Designing a nanobody against a bacterial lipoyl-binding domain

A lysine sits in a short loop between two strands, its charged side chain flanked by a leucine on either side. It marks the site we examine on our target, a bacterial lipoyl-binding domain-containing protein.

Target sequence: MAEEIVEAPMRGRVIRVHVQSGSRVNEGDKICDIEALKLEVPILATVSGTVKTIHVSAGQTVEGGDPLAVIGE

Starting nanobody: EVQLVESGGGLVQPGRSLTLSCAASGFADTILLDGWYRQAPGKQRELVAAIQGDRTGYADSVKGRFTISRDNAKNSIYLQMNSLRPEDTALYYCARYYLSGKGAKFVWGQGTQVTVSS

Folding the sequences together gives this model.
Amino acid sequence: MAEEIVEAPMRGRVIRVHVQSGSRVNEGDKICDIEALKLEVPILATVSGTVKTIHVSAGQTVEGGDPLAVIGE
Amino acid sequence: EVQLVESGGGLVQPGRSLTLSCAASGFADTILLDGWYRQAPGKQRELVAAIQGDRTGYADSVKGRFTISRDNAKNSIYLQMNSLRPEDTALYYCARYYLSGKGAKFVWGQGTQVTVSS
Repeated sequence: MAEEIVEAPMRGRVIRVHVQSGSRVNEGDKICDIEALKLEVPILATVSGTVKTIHVSAGQTVEGGDPLAVIGE
Repeated sequence: EVQLVESGGGLVQPGRSLTLSCAASGFADTILLDGWYRQAPGKQRELVAAIQGDRTGYADSVKGRFTISRDNAKNSIYLQMNSLRPEDTALYYCARYYLSGKGAKFVWGQGTQVTVSS
């Protein structure tokens, strides 16, 4: 079973999370929004599938490369 | 795929100015964020300026001294750096976070070195 990790592209603060474990997503669907330099940056699903894990919650600070979600079959 | 090439770095004295340029090529459906990062020796890469449509943002360490801009006709992103300080010494990367037909992608170039020294 192939799993895909959605990583933060940059350092930021999570503003909101749009999915939870068990959510079905399509490629391009919003996973969460982060704030970087006071700009809101949407973080999008890289593949279609089921969210297996969501690693973040609103208010949390992330670094570039941090895992945000795992998407599987 | 978007490719980015930075230029304009160099050795300058404190207090002087430089303009960095980033030539973008390749197709993007939607640009989600363009930015300039820097990485000083022994430090983590940090985002110092970002542009999203008409909106811009700056790290506190460069606010008031650096200005990011974009020229859509030339598919280019610029960083005007004024009042340069030794602590601005770093390898500067242009970066683009964008939507393509297969989802979102984040890319950056090879970087251009800026050294601020007496």

Every structure and binding effect here is computed rather than measured. Numbering runs sequentially along each chain, not by an antibody scheme, and residues belong to the nanobody unless marked as the target's. Each candidate modifies the working design, the best so far.

Q: What happens with A50V in CDR2 and Y97D in CDR3?

A: Predicted affinity is far lower. Y97 normally lies against target P9, V41 and I43 and hydrogen-bonds to the target backbone at P42, while A50 grazes target L37 and L39. Aspartate probably suits that nonpolar patch poorly, but the candidate has no reliable pose to confirm this.

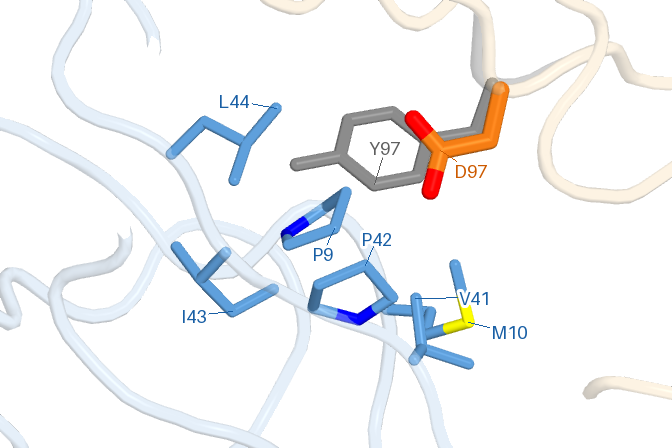
Y97D overlaid on the earlier pose near target P9, V41 and P42, with the old side chain gray, the new orange and target residues blue. Each close-up shows one of several predicted models, with close polar atoms joined by dashes; the text counts only contacts that most of the models share.

Q: Suppose we remove two positive charges, with R55L in CDR2 and K102N in CDR3?

A: Computed binding hardly moves, and neither substitution is kept. Leucine rests on target L39 as arginine does, suggesting that this contact needs no charge. Asparagine only brushes target E27, which the lysine leans on.

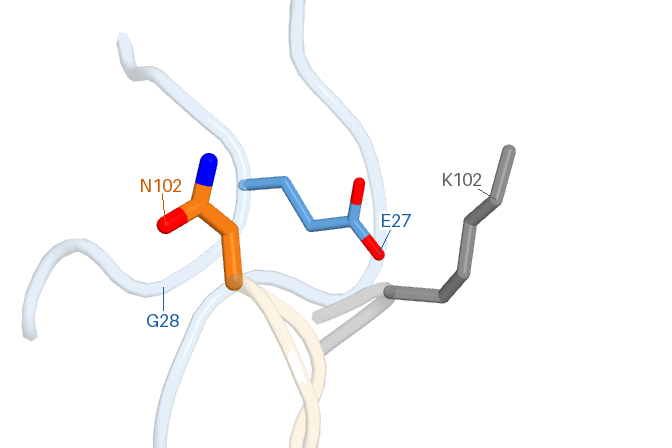
K102N beside target E27 and G28, with the old binder overlaid on the new pose.

Q: How about Y97R with G103T, both in CDR3?

A: The modelled interaction gets much weaker. The pair replaces the aromatic ring and a glycine whose backbone hydrogen-bonds to target E27. With the new pose uncertain, we cannot say which contacts survive.

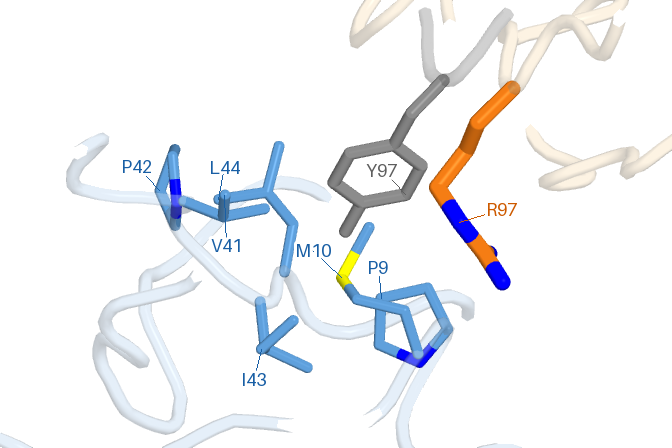
Y97R near target P9, V41 and I43.

Q: What do two tyrosines bring, L33Y in CDR1 and A59Y in CDR2?

A: They are expected to reduce affinity. L33 nestles against target M10, L39 and V41; tyrosine loses the leucine contact, perhaps because a flat ring fits less well. Position 59 skims target L37 either way.

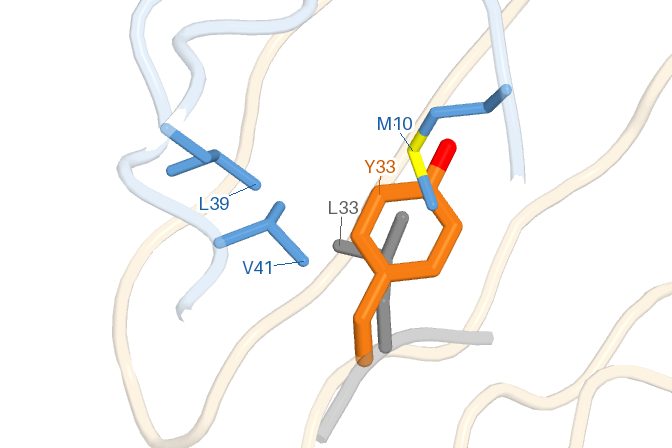
L33Y among target M10, L39 and V41.

Q: And if we introduce opposite charges, I51R in CDR2 and Y97E?

A: Computed binding goes down sharply. Position 51 still only grazes target L39, but glutamate loses the tyrosine's packing and hydrogen bond, and L33 slips off target L39. A charge on this nonpolar patch is a plausible cause.

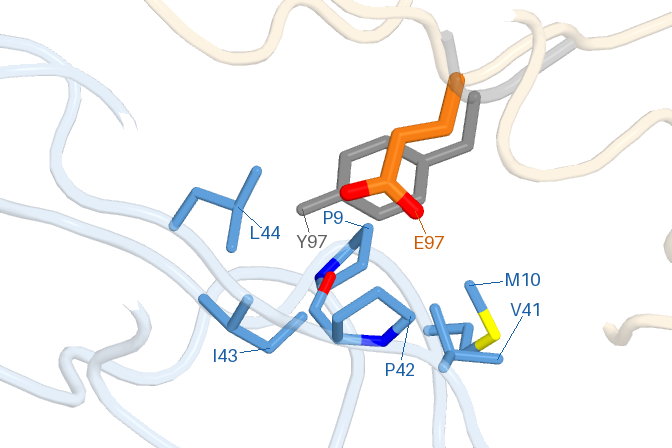
Y97E facing target V41, P42 and I43.

Q: What follows from enlarging two CDR2 residues, G57V and A59W?

A: Predicted affinity is much lower, and no trustworthy pose emerges. Both original residues lightly touch target L37, and G57 also target L39. There may be too little room here, or the backbone may need glycine's flexibility.

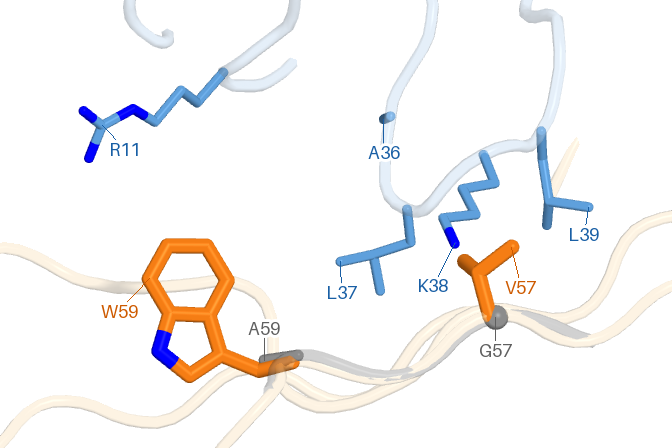
G57V and A59W overlaid on the earlier pose near target L37, K38 and L39.

Q: How does L32F in CDR1 fare alongside G57I?

A: The modelled interaction gets far weaker. L32 originally skims target P42 and L44, but the new contacts cannot be assigned reliably. Like the previous candidate, this one replaces G57, which casts suspicion on that change.

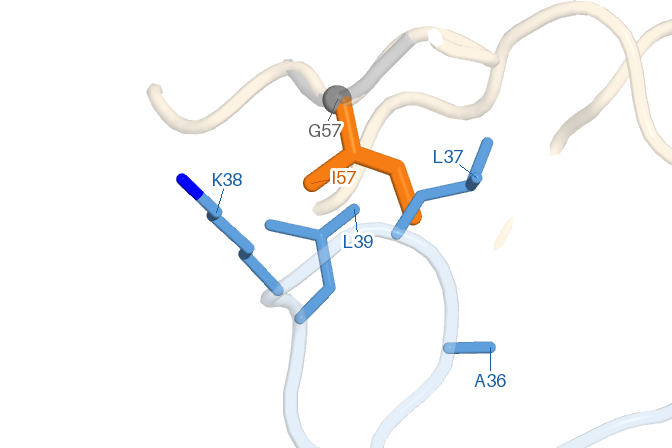
G57I overlaid on the earlier pose beside target L37 and L39.

Q: What about two neutral, polar side chains, G57N and Y97N?

A: These are expected to reduce affinity greatly. The pose is uncertain, but asparagine offers neither glycine's compactness beside target L37 nor a ring to cover target P9 and V41.

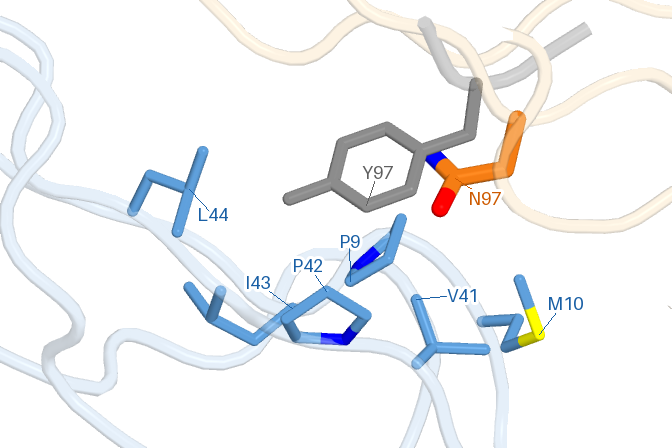
Y97N near target P9, V41 and P42.

Q: Where does pairing R55L with Y97E take us?

A: Computed binding goes far down. Position 55 holds on to target L39, while glutamate merely brushes target V41 and P42, and L33 loses target M10 and L39. Since R55L is tolerated in an earlier pairing, Y97E is the likelier cause.

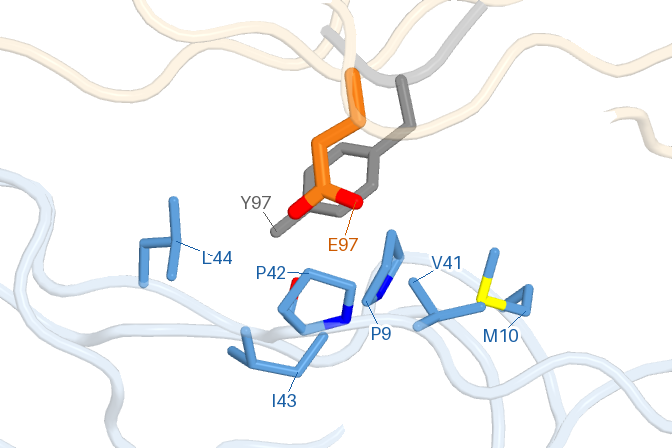
Y97E beside target M10, V41 and P42.

Q: And L33F with Y97E?

A: Again predicted affinity is far lower. Of the leucine's partners, F33 retains only target V41. E97 rests on target P42 without the hydrogen bond, and G103 loses its bond to target E27. New packing, of framework L47 on target M10 and Q52 on target L39, apparently cannot compensate.

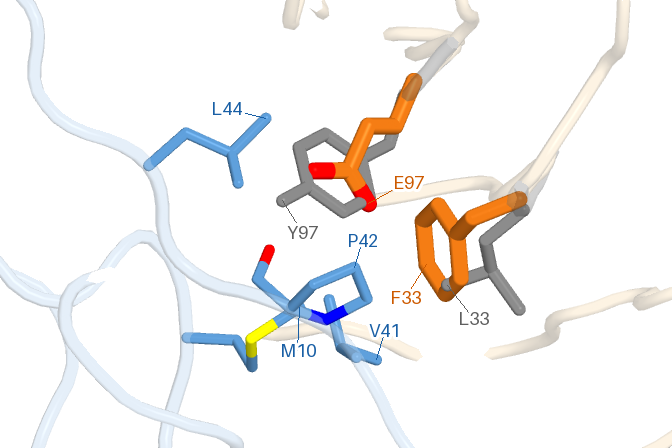
Y97E and L33F near target M10, V41 and P42, with the old binder overlaid on the new pose.

Q: What if G57I accompanies Y97F, which removes just a hydroxyl?

A: The modelled interaction gets much weaker, with no dependable pose. Phenylalanine could in principle still cover target P9 and V41, so the lost glycine, the lost hydroxyl or both may be responsible.

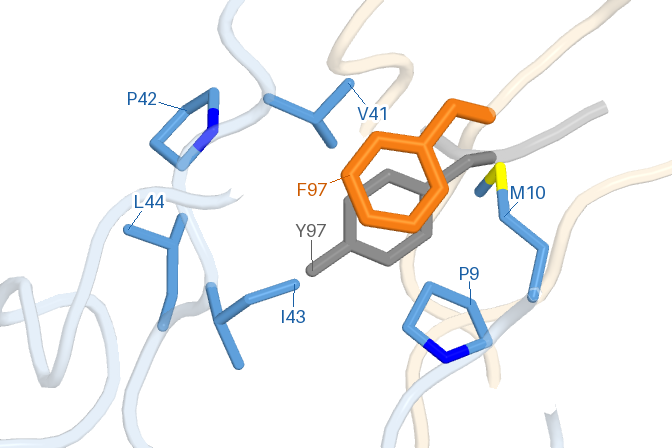
Y97F near target P9, V41 and P42.

Q: What do you expect from Y58V in CDR2 with K102H?

A: Predicted affinity is about the same, so the working design stands. Position 58 grazes target L37 before and after, and histidine loosens the contact with target E27. The nanobody's Y37 gains a hydrogen bond to the backbone of target P9 while L33 loses target L39, possibly an even trade.

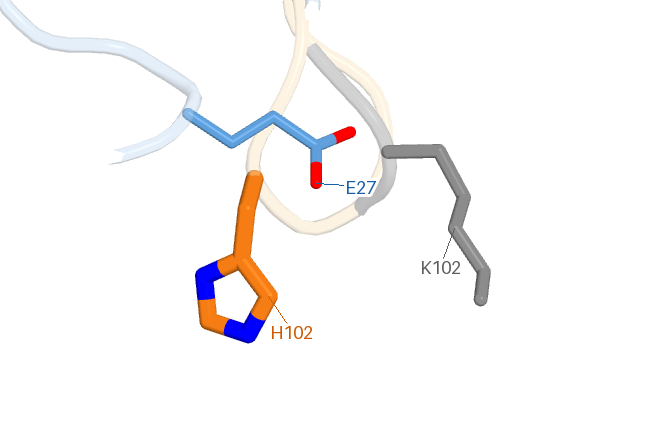
K102H next to target E27.

Q: Suppose CDR3 gains one ring and loses another, through L99F and F106G?

A: Computed binding stays roughly level, and the pair is set aside. F99 settles on target G28 and L44, where leucine only skims the latter. That gain may be offset as position 106 leaves target P9 and A104 leaves target L44.

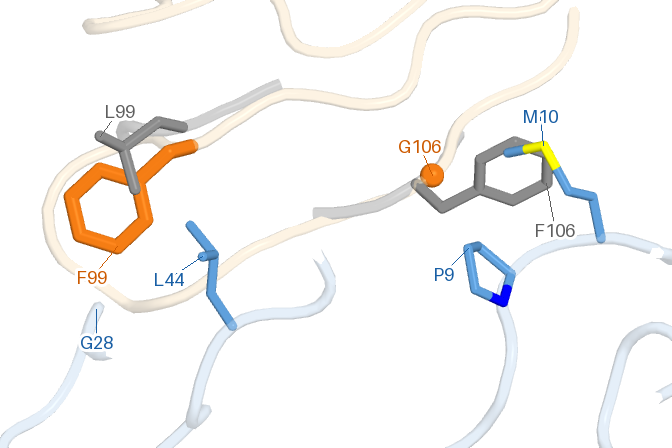
L99F and F106G with target P9, G28 and L44.

Q: How about another exchange of rings in CDR3, G103F with F106L?

A: Predicted affinity is higher, and both substitutions enter the working design. Position 103 trades its backbone hydrogen bond to target E27 for packing against that residue, while L106 still meets target P9. Elsewhere L32 closes on target P42 and Y97 loses target I43. The loop may sit better overall, though neither substitution can take sole credit.

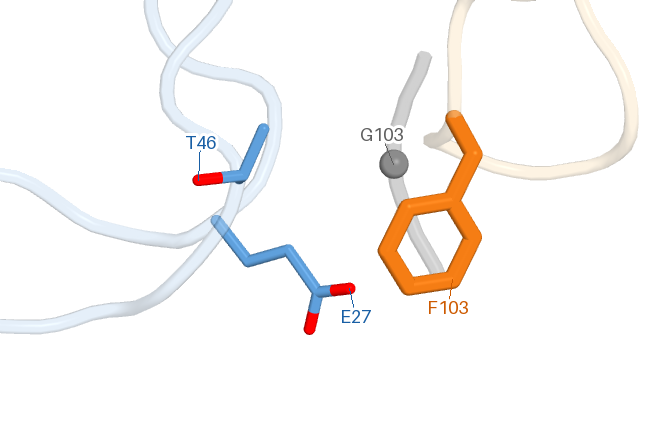
G103F beside target E27 and T46.

Q: From this working design, what do Y58R and A59H do?

A: The modelled interaction is essentially unchanged, and neither is carried forward. Old and new side chains alike only brush target L37, which may explain the tolerance.

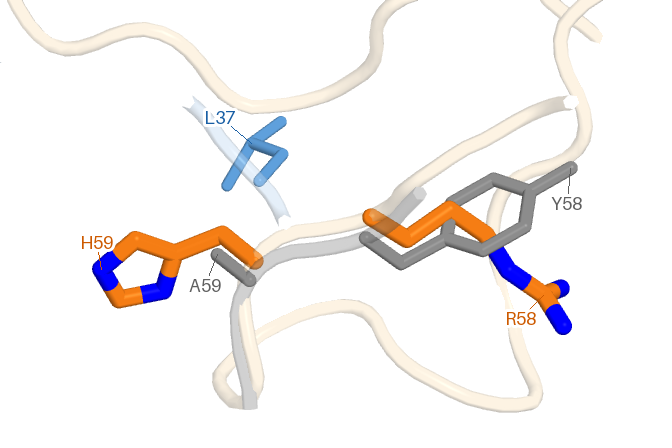
Y58R and A59H near target L37.

Q: What if T56P in CDR2 comes with the reversal L106F?

A: Computed binding goes down. The restored phenylalanine reaches target M10 as well as P9, and position 56 still grazes target L39, so the contacts do not explain the decline. Proline may strain CDR2, or leucine may suit position 106 better.

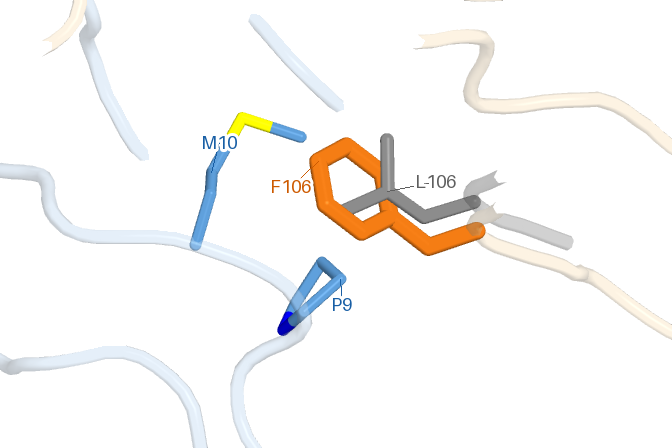
L106F with target P9 and M10.

Q: What comes of L32Y together with F103M?

A: The pair is expected to enhance affinity and joins the working design. Y32 spans target V41 and P42, where leucine covers only the proline, while M103 keeps just a light touch on target E27. L33 loses target M10. Wider coverage of the strand by tyrosine is a plausible reason, although it is not tested alone.

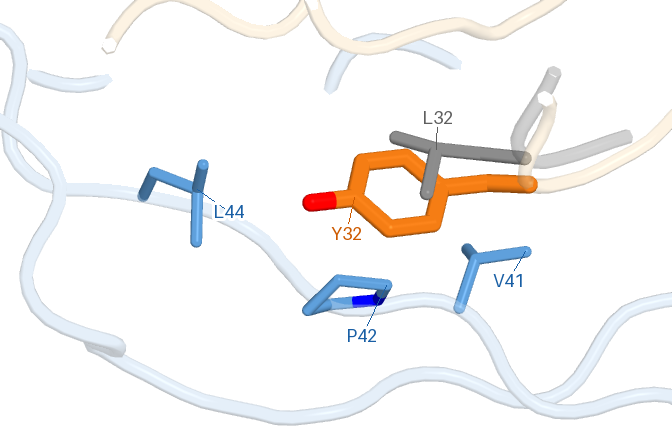
L32Y near target V41, P42 and L44.

The best design overall thus carries L32Y, G103M and F106L. Its predicted affinity is far higher than the starting nanobody's, and its interface is modelled with confidence.

Final sequence: EVQLVESGGGLVQPGRSLTLSCAASGFADTIYLDGWYRQAPGKQRELVAAIQGDRTGYADSVKGRFTISRDNAKNSIYLQMNSLRPEDTALYYCARYYLSGKMAKLVWGQGTQVTVSS

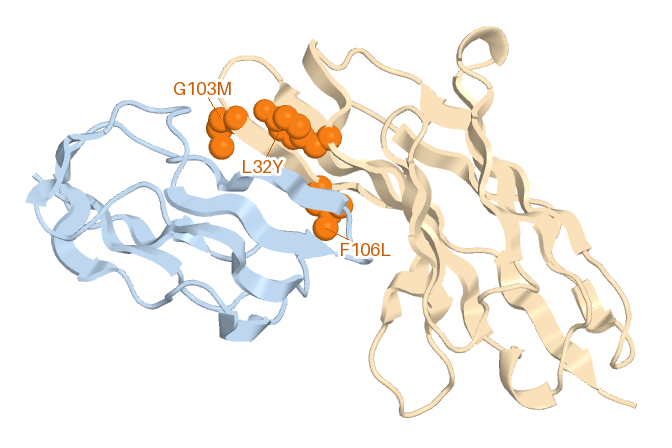
The final complex, with the target pale blue, the binder pale orange and side chains that differ from the start as orange spheres.

For this target, the predictions favor nonpolar and aromatic side chains along its exposed strand, secured by hydrogen bonds to its backbone. Y97 covers target P9, M10 and V41 and bonds to target P42. Beside it, Y32 covers target V41 and P42, and L33 covers target L39 and V41. Framework L47 meets target L37. The long, polar Q52 and R55 lie on target L39 and bond to the target backbone at E40 and K38 respectively, so the loop's lysine is held by its main chain. K102 and A104 add packing on target E27 and L44.

The predictions tolerate some variety at positions 55, 58 and 102, and favor methionine at 103 and leucine at 106 in the company of Y32. They argue against replacing Y97, enlarging G57 or putting a ring at 33, with the caution that each of these lessons comes from paired substitutions.